# Fv Substitutions Against a Cyanobacterial HTH cro/C1-Type Domain Protein

## Target and starting design

The target was an HTH cro/C1-type domain-containing protein from Cyanobacteriota; helix-turn-helix domains of this class typically bind DNA. The binder was an antibody Fv, with its heavy chain (HC) and light chain (LC) variable domains each numbered sequentially from the first residue shown.

Target sequence: MSIHKQIINQPEIGQFIYEIRLVMGLTQEELAIILGVTLPTVNRWENGHNKPSKLAVQQIEVLVEKLGEKGQKILAKYHLAT

Starting design: VH: DVQLQESGPGLVKPSQSLSLTCSVTGYVDDEPYFWNWIRQFPGNKLEWMGYIAFDGSTYYNPSLKNRVSITRDTSKNQFFLKLNSVTAEDTARYYCTRRSPTENYWGQGTLVTVSA VL: DIVMTQSQKFMSTSVGDRVSITCKASQNIDNYLAWYQQKPGQSPKLLIYSAEYRMTGVPDRFTGSGSGTDFTLTINNMKSEDLADYFCQQSKNWPRTFGAGTKLELK

Folding the sequences together gives this model.
Amino acid sequence: MSIHKQIINQPEIGQFIYEIRLVMGLTQEELAIILGVTLPTVNRWENGHNKPSKLAVQQIEVLVEKLGEKGQKILAKYHLAT
Amino acid sequence: DVQLQESGPGLVKPSQSLSLTCSVTGYVDDEPYFWNWIRQFPGNKLEWMGYIAFDGSTYYNPSLKNRVSITRDTSKNQFFLKLNSVTAEDTARYYCTRRSPTENYWGQGTLVTVSA
Amino acid sequence: DIVMTQSQKFMSTSVGDRVSITCKASQNIDNYLAWYQQKPGQSPKLLIYSAEYRMTGVPDRFTGSGSGTDFTLTINNMKSEDLADYFCQQSKNWPRTFGAGTKLELK
């Protein structure tokens, strides 16, 4: 099941992005570069002020798949694993 | 296996520019990455100098921003450090690194001495 | 710049010991803390990132803990191959900065 079909609202999606970024060992700046967005945009997502677009969620899904078991544990925590 | 190797002159005169090449082999370009330069001074202090990302974005340590530039040649899998107006205080071992969401590789480092 | 302080420059230890290396940040860095190991004649090797996550291939006797300003790298059941310099590094604020290092030595 892809994350973008089950986009969750704030604050959960922001907390999910934060945890994924920490497991990848990335700064907010590095994640912003990877996703093609601005640093303030990532910061606002993680702090619950904005929701990421469907495209951004799809890009994050690709990163989560690369994390393997670590990514699956985080998906399960937010009830996104299938 | 990903391998990084630094190369360039080991001796540079004060006020000149230091130029180094990082050559990268054994990788497939299938995920975002960041290529960094990090230096280690005598006495073991480490300093992060800057990076160039897969999309060409650069970021430099503010203490060095007017003297440092990082560029790349994707056709040759190389990236480059240029440090202008060097002094004896720039004597260090210079490392290149490649960081991705899943990997973190370092070169062996190359010693650069700044001396008249 | 955020100053990273490793108050112990040297630590004497024995094989089998539990060793704790500390690192203090001059301001809150959340979990943006990495630990590097450097053996003589080698480049630094990333051990721990985001305060607590081990890099692939790092033995589970290495654990990272802490958040905010106070961080610890713990080596349980210290082995002779663990004798090295250990550096902390923050990535919360630019520029990224390193601690001065802690050298592990045999008694």

Every structure and effect described here was computed by a structural model; all are plausible, but none has been verified by experiment.

The site on the target combined helical residues (Y18, R21 to M24, Q28 to E30, I33, I34, L63, K66, L67 and K70) with a short loop, G25 to T27. It offered three kinds of surface: a greasy patch around I33 and I34, acidic side chains at E29 and E30, and basic ones at R21, K66 and K70.

In the starting model, HC F34 and F54 covered the greasy patch, while HC Y51 hydrogen-bonded to E29. HC R99 reached the backbone of M24 and G25. On the light chain, Y32 hydrogen-bonded to R21, Y49 to K70 and the V23 backbone, and S50 to the L22 backbone, while R96 formed a salt bridge with E30. Each candidate below was built on the working design, meaning the best design up to that point.

## HC P32Y

For this binder, P32Y in CDR-H1 was predicted to help binding, and the candidate became the working design. P32 had touched only target I34. Y32 kept that contact and added L63 and K66, and LC W94 also came to rest against E29. The larger aromatic side chain probably covered more of this mixed greasy and basic patch than proline could.

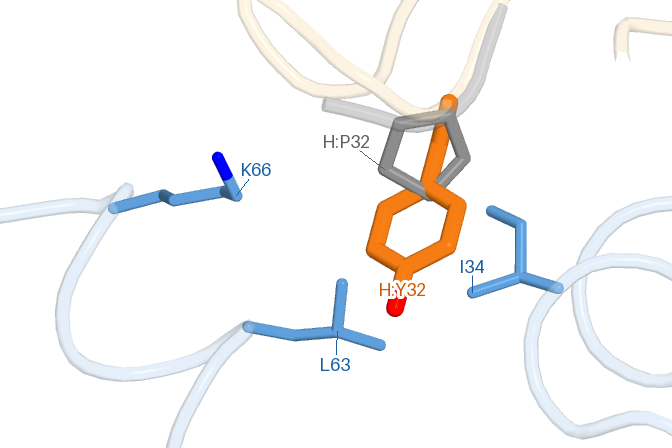
Close-up of HC P32Y with target residues I34, L63 and K66; the old side chain is gray, the new one orange and the target's residues blue. These views use one predicted model apiece and draw its polar contacts as dashes; the text counts only contacts that most of the models share.

## HC F34L with LC Y53R

The consequence of combining F34L (CDR-H1) and Y53R (CDR-L2) was a large predicted loss in complex formation, and the working design was retained. F34 had packed against target E30, I33 and I34, and LC Y53 against V23. The model could not place the candidate reliably, so no new contacts can be read. Both substitutions removed an aromatic ring from a greasy contact, which may have contributed, but their effects cannot be separated.

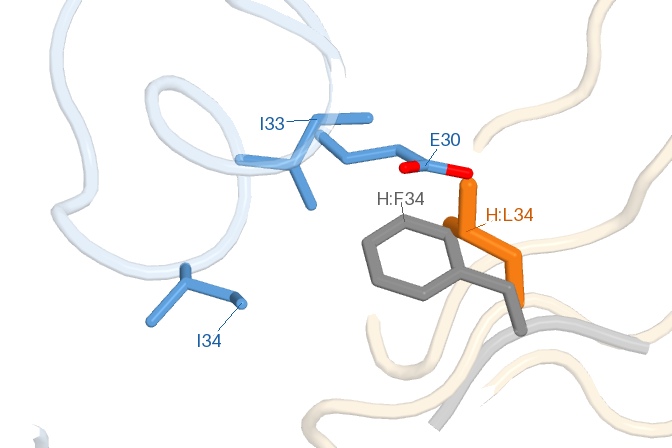
Close-up of HC F34L, laid onto the earlier design's pose, with target residues E30, I33 and I34.

## HC V28S

V28S, a single substitution in CDR-H1, made predicted binding weaker, and the working design stayed in place. Neither V28 nor S28 held a steady contact with the target. The candidate even gained a salt bridge between HC E31 and target K66, so the contacts do not explain the loss. The extra salt bridge was evidently not enough to improve the prediction.

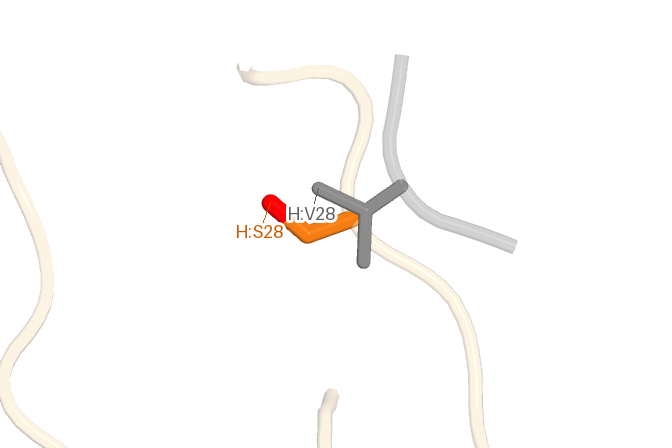
Close-up of HC V28S; no target residue is close enough to be drawn.

## HC Y32R with LC Y32I

In this binder, Y32R (CDR-H1) together with Y32I (CDR-L1) greatly reduced predicted binding, and neither was carried forward. HC R32 still packed against target I34 and hydrogen-bonded to its backbone, but the contacts with L63 and K66 disappeared. LC Y32 had hydrogen-bonded to and packed against R21; I32 touched L22 instead. The contact of LC W94 with E29 was lost too. Isoleucine cannot replace tyrosine's side-chain hydrogen bond, a likely part of the cost, although the pair leaves each share unresolved.

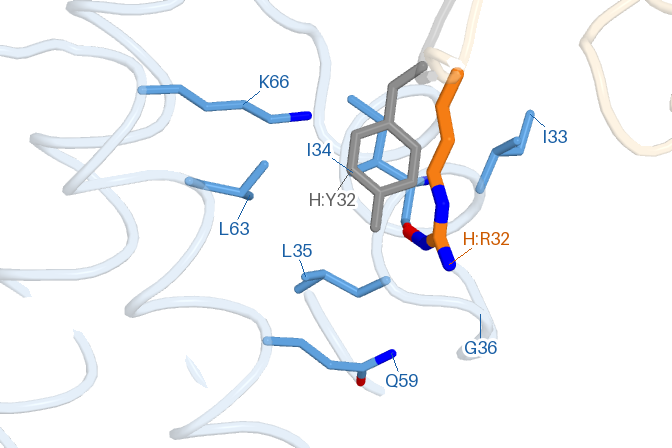
Close-up of HC Y32R with target residues I33, I34, L35, G36, Q59, L63 and K66.

## HC Y32L with LC Y32L

The predicted outcome of Y32L in both CDR-H1 and CDR-L1 for engagement of the target was a large loss, leaving the working design unchanged. HC Y32 had covered target I34, L63 and K66, while LC Y32 had bonded to and packed on R21. No trustworthy arrangement emerged for the candidate, so the fate of those contacts is unknown. Leucine is greasy but lacks both the ring and the hydroxyl, which probably suited these mixed surroundings less well.

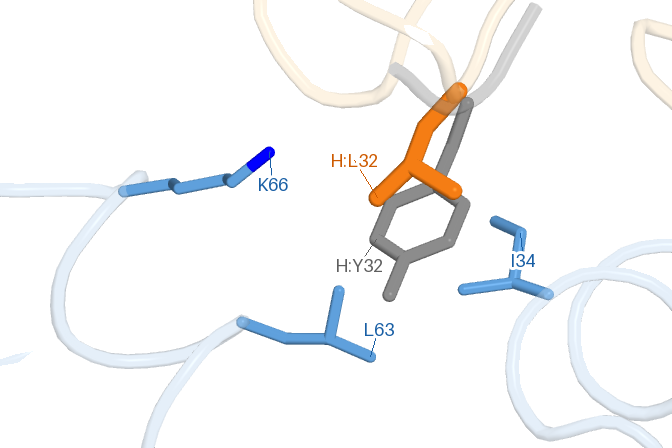
Close-up of HC Y32L with target residues I34, L63 and K66.

## LC Y53W with LC W94R

For this binder, Y53W (CDR-L2) and W94R (CDR-L3) together were predicted to hinder binding, and the working design was kept. W53 still packed against target V23. At position 94, tryptophan's hydrogen bond to E29 gave way to an arginine salt bridge with the same residue. On paper these contacts look at least as good as the old ones, so they do not account for the loss.

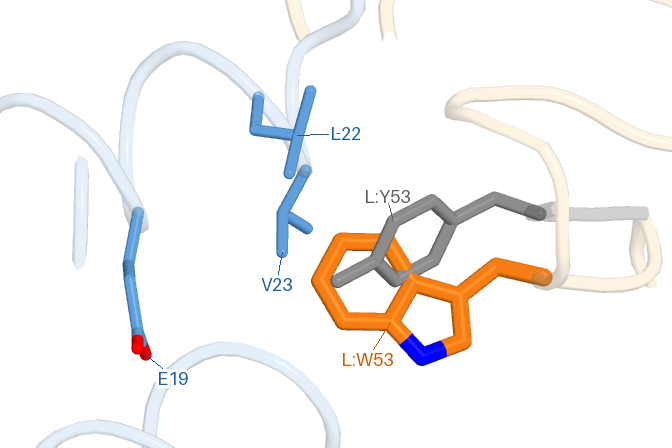
Close-up of LC Y53W with target residues E19, L22 and V23.

## HC Y32V with HC Y59F

The consequence of Y32V (CDR-H1) plus Y59F (CDR-H2) for complex formation was a large predicted loss, so both were dropped. Y32 had packed on target I34, L63 and K66, and Y59 on E29. The candidate's pose was too uncertain to show what replaced these contacts. Valine is much smaller than tyrosine and probably covered less of the patch, but the part played by Y59F remains open.

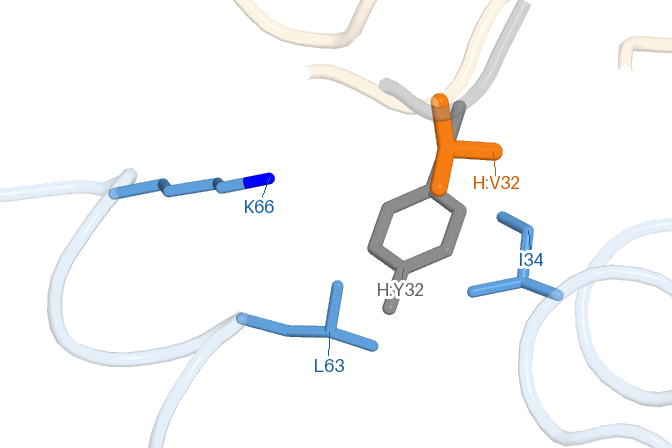
Close-up of HC Y32V with target residues I34, L63 and K66.

## HC R99W with LC Y32N

R99W (CDR-H3) combined with Y32N (CDR-L1) made predicted binding much weaker, and the working design stood. R99 had hydrogen-bonded to the backbone of target M24 and G25 and formed a salt bridge with E30. LC Y32 had engaged R21. The model gave no dependable placement for the candidate. Tryptophan carries no positive charge to pair with E30, a plausible source of some of the loss, though the second substitution clouds the reading.

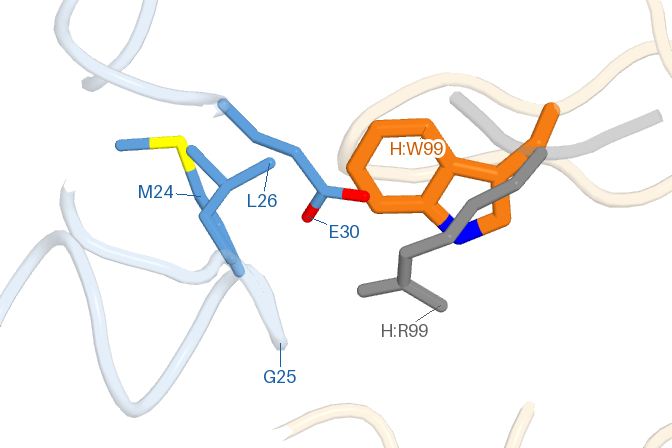
Close-up of HC R99W with target residues M24, G25, L26 and E30.

## LC Y53V with LC S91T

In this binder, Y53V (CDR-L2) and S91T (CDR-L3) were together predicted to reduce binding sharply, and the working design was not replaced. Y53 had packed against target V23, while S91 had made only marginal contact with T27. With no credible pose for the candidate, the new contacts are unknown. The smaller valine may have covered V23 less fully, but the pair does not isolate that effect.

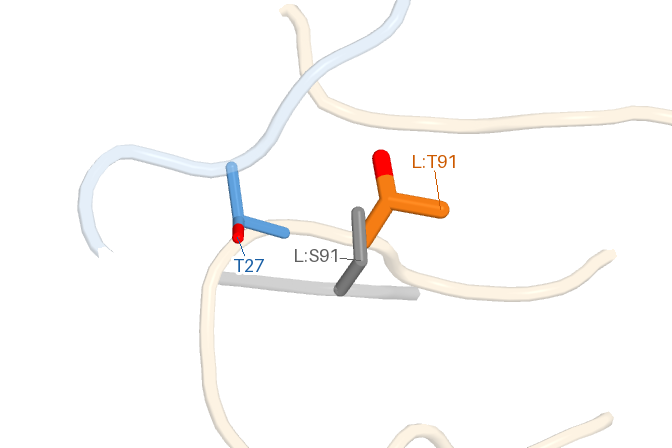
Close-up of LC S91T, laid onto the earlier design's pose, with target residue T27.

## HC R99K with HC P101I

The predicted outcome of R99K and P101I, both in CDR-H3, for engagement of the target was an improvement, and both entered the working design. K99 kept the salt bridge with target E30 and the hydrogen bond to the G25 backbone, packed on E30, and gave up the bond to the M24 backbone. P101 had touched only M24; I101 also reached L63 and K66. Keeping the positive charge while adding greasy surface is a reasonable explanation, but credit belongs to the pair.

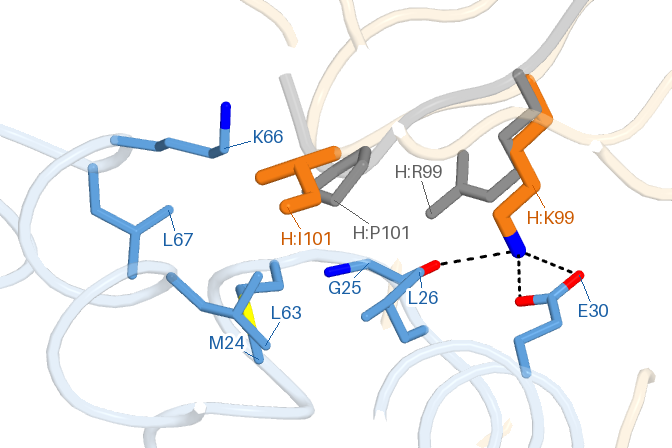
Close-up of HC R99K and P101I with target residues M24, G25, L26, E30, L63, K66 and L67.

## LC N31H with LC W94N and LC P95S

For this binder, N31H (CDR-L1), W94N and P95S (both CDR-L3) were jointly predicted to help binding, and all three were carried forward. H31 preserved the hydrogen bond to target Y18 and the packing on L22. N94 kept the hydrogen bond to E29 but lost tryptophan's packing, and position 95 had no steady contact before or after. Elsewhere, HC Y51 gained packing on E30, HC A53 touched I33, and LC Y49 hydrogen-bonded to K70, while HC I101 lost K66. The gain may reflect these wider adjustments, and no single substitution can claim it.

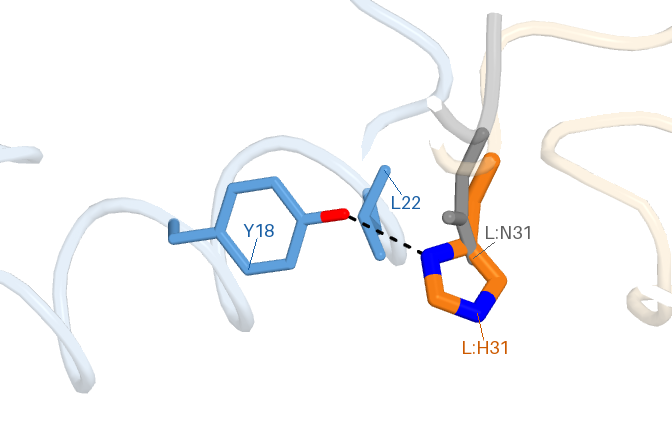
Close-up of LC N31H with target residues Y18 and L22.

## HC K99V with LC Y49L

The consequence of K99V (CDR-H3) and Y49L (a light-chain framework position) for complex formation was a large predicted loss, and the working design was kept. K99 had bonded to the target's G25 backbone and paired with E30. Y49 had hydrogen-bonded to K70 and the V23 backbone while packing on V23 and G25. Neither replacement held a steady contact, the whole pose shifted, and HC Y51 lost both E29 and I33. Valine and leucine have no polar side-chain groups to restore the lost bonds, which probably mattered.

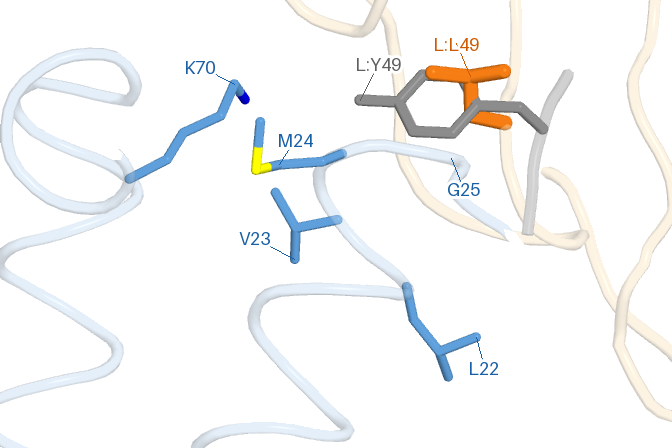
Close-up of LC Y49L with target residues L22, V23, M24, G25 and K70.

## HC E31P

E31P, a single CDR-H1 substitution, made predicted binding essentially no different, and the working design was left as it was. Both E31 and P31 made only a glancing contact with target K66. With so little interaction at stake, a neutral result is unsurprising, even though the substitution removed a negative charge near a lysine.

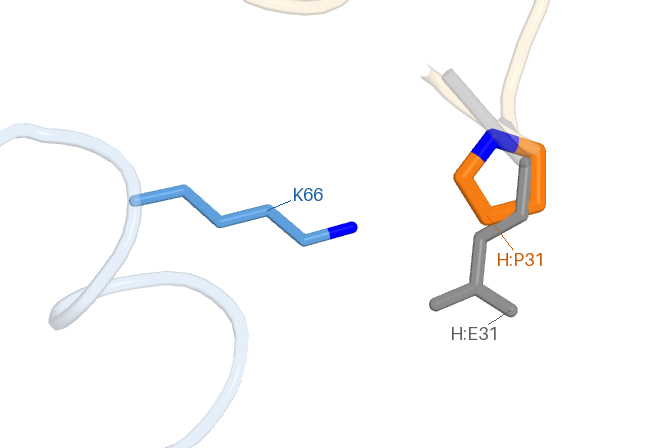
Close-up of HC E31P with target residue K66.

## HC Y51H with LC S50R

In this binder, Y51H (CDR-H2) and S50R (CDR-L2) together greatly reduced predicted binding, and neither was retained. Y51 had hydrogen-bonded to target E29 and packed on E30 and I33. LC S50 had packed on L22 and bonded to its backbone. The candidate's pose could not be trusted. Arginine is far bulkier than serine and may have fitted poorly in this close contact, but the contribution of Y51H cannot be excluded.

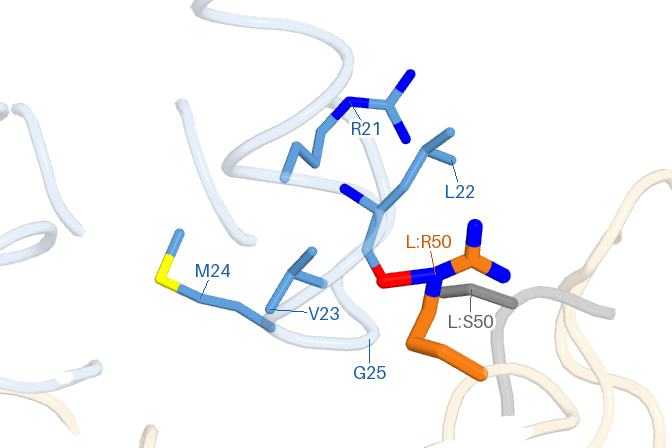
Close-up of LC S50R with target residues R21, L22, V23, M24 and G25.

## HC Y51N with HC Y59G and LC Y32K

The predicted outcome of Y51N, Y59G (both CDR-H2) and Y32K (CDR-L1) for engagement of the target was a loss, and the working design was unchanged. N51 barely reached E30 on the target, where Y51 had also engaged E29 and I33. G59 lost its predecessor's packing on E29 and I33. LC K32 placed a positive charge near R21, an expected source of repulsion. Contacts from HC K99, LC N94 and LC R96 to the acidic residues also disappeared, so the damage was spread too widely to assign.

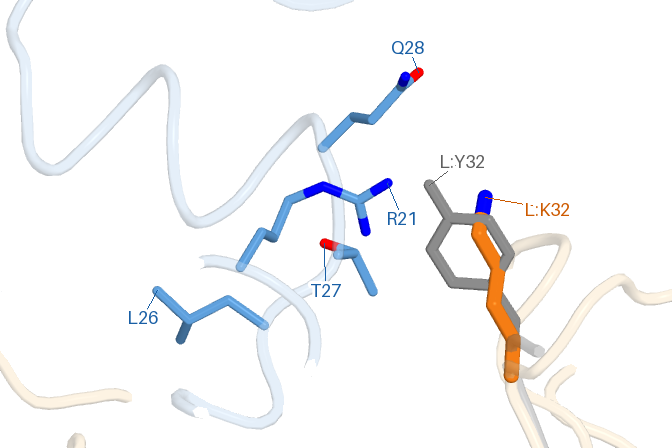
Close-up of LC Y32K with target residues R21, L26, T27 and Q28.

## HC W35D with HC Y59L

For this binder, W35D (CDR-H1) and Y59L (CDR-H2) were together predicted to help binding, and both joined the working design. Position 35 had no steady target contact before or after. Y59 had packed on target E29 and I33, whereas L59 only grazed E29. The candidate also lost the hydrogen bond from HC Y51 to E29 and packing by HC A53 and K99. The contacts therefore do not explain the gain, which deserves extra caution.

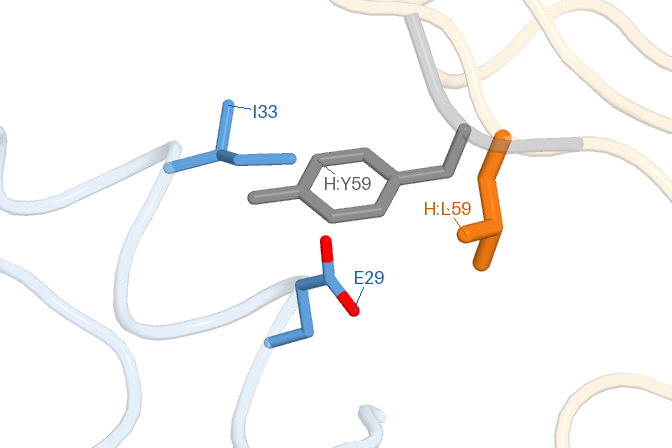
Close-up of HC Y59L with target residues E29 and I33.

## HC F34P with HC S57R and LC S50T

The consequence of F34P (CDR-H1), S57R (CDR-H2) and S50T (CDR-L2) for complex formation was a large predicted loss, and the working design was kept. P34 only brushed target E30, losing the I33 and I34 packing of F34. R57 still packed on I33, and T50 kept both the packing on L22 and the bond to its backbone. HC Y33 gained contacts with M24 and L26, but HC K99 lost its links to G25 and E30. The missing phenylalanine ring is the likeliest contributor, though the combination does not prove it.

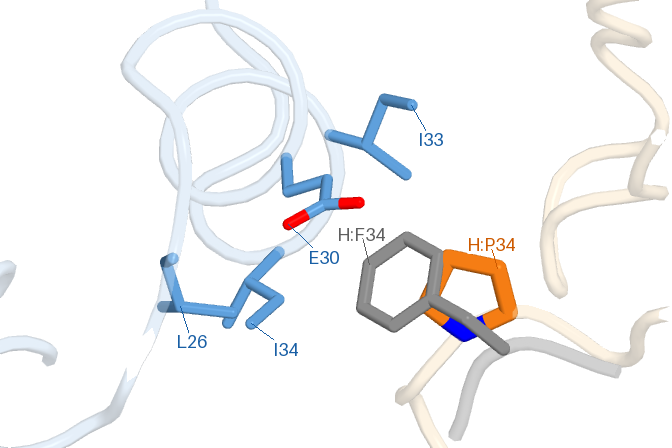
Close-up of HC F34P with target residues L26, E30, I33 and I34.

## Final design

The overall best was the candidate carrying HC W35D and Y59L on top of the earlier accepted substitutions: HC P32Y, R99K and P101I, and LC N31H, W94N and P95S. It was predicted to bind far better than the starting design, with a confidently modelled interface.

Final design: VH: DVQLQESGPGLVKPSQSLSLTCSVTGYVDDEYYFDNWIRQFPGNKLEWMGYIAFDGSTLYNPSLKNRVSITRDTSKNQFFLKLNSVTAEDTARYYCTRKSITENYWGQGTLVTVSA VL: DIVMTQSQKFMSTSVGDRVSITCKASQNIDHYLAWYQQKPGQSPKLLIYSAEYRMTGVPDRFTGSGSGTDFTLTINNMKSEDLADYFCQQSKNNSRTFGAGTKLELK

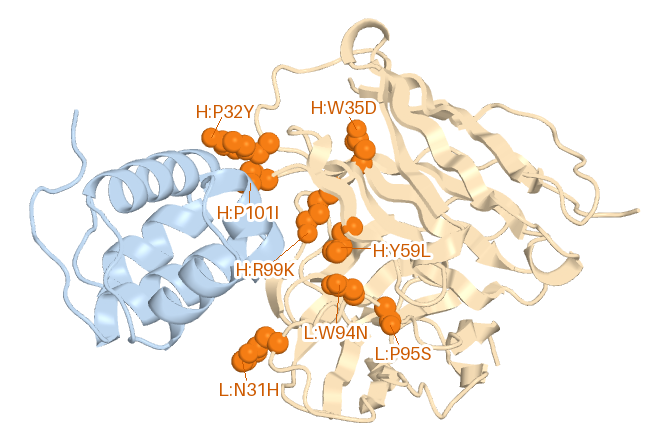
The whole final complex, with the target in pale blue, the binder in pale orange, and the side chains that differ from the start shown as orange spheres.

## What this target wants from a binder

The predictions favor aromatic cover over the greasy helical surface. At HC 32, tyrosine improved on proline when tested alone; arginine, leucine and valine all appeared in losing combinations. Phenylalanine at HC 34 packed on I33 and I34, and candidates with leucine or proline there fared far worse, again alongside other substitutions. HC F54 served the same patch throughout, and HC Y51 is best kept, since histidine and asparagine appeared only in losing candidates.

Near E30, the predictions favor a positive side chain at HC 99. Lysine was accepted in place of arginine, while tryptophan and valine accompanied large losses. LC R96, never varied, also paired with E30 in the final model. Isoleucine at HC 101 was accepted, but only together with R99K.

On the light chain, tyrosine is favored at 32, beside R21, and at 49, beside V23 and K70. Isoleucine, leucine, asparagine and lysine at 32 all came with losses, as did leucine at 49. A small polar residue seems suitable at LC 50: serine was retained, and threonine preserved its contacts, though in a losing combination. Tyrosine at LC 53 is the safest choice, since arginine, tryptophan and valine never appeared in an improved candidate. Histidine at LC 31 and asparagine at LC 94 were accepted as part of a set.

Other positions call for restraint. HC E31 could become proline without a predicted effect, but V28S was harmful alone despite making no direct contact. HC 59 does not appear to need an aromatic residue, since leucine was accepted there with W35D. The main things to avoid are positive charge beside R21, loss of the positive charge facing E30, and loss of aromatic cover over I33 and I34. An added salt bridge is no guarantee either: two candidates gained one, at K66 or at E29, and were still predicted to bind less well.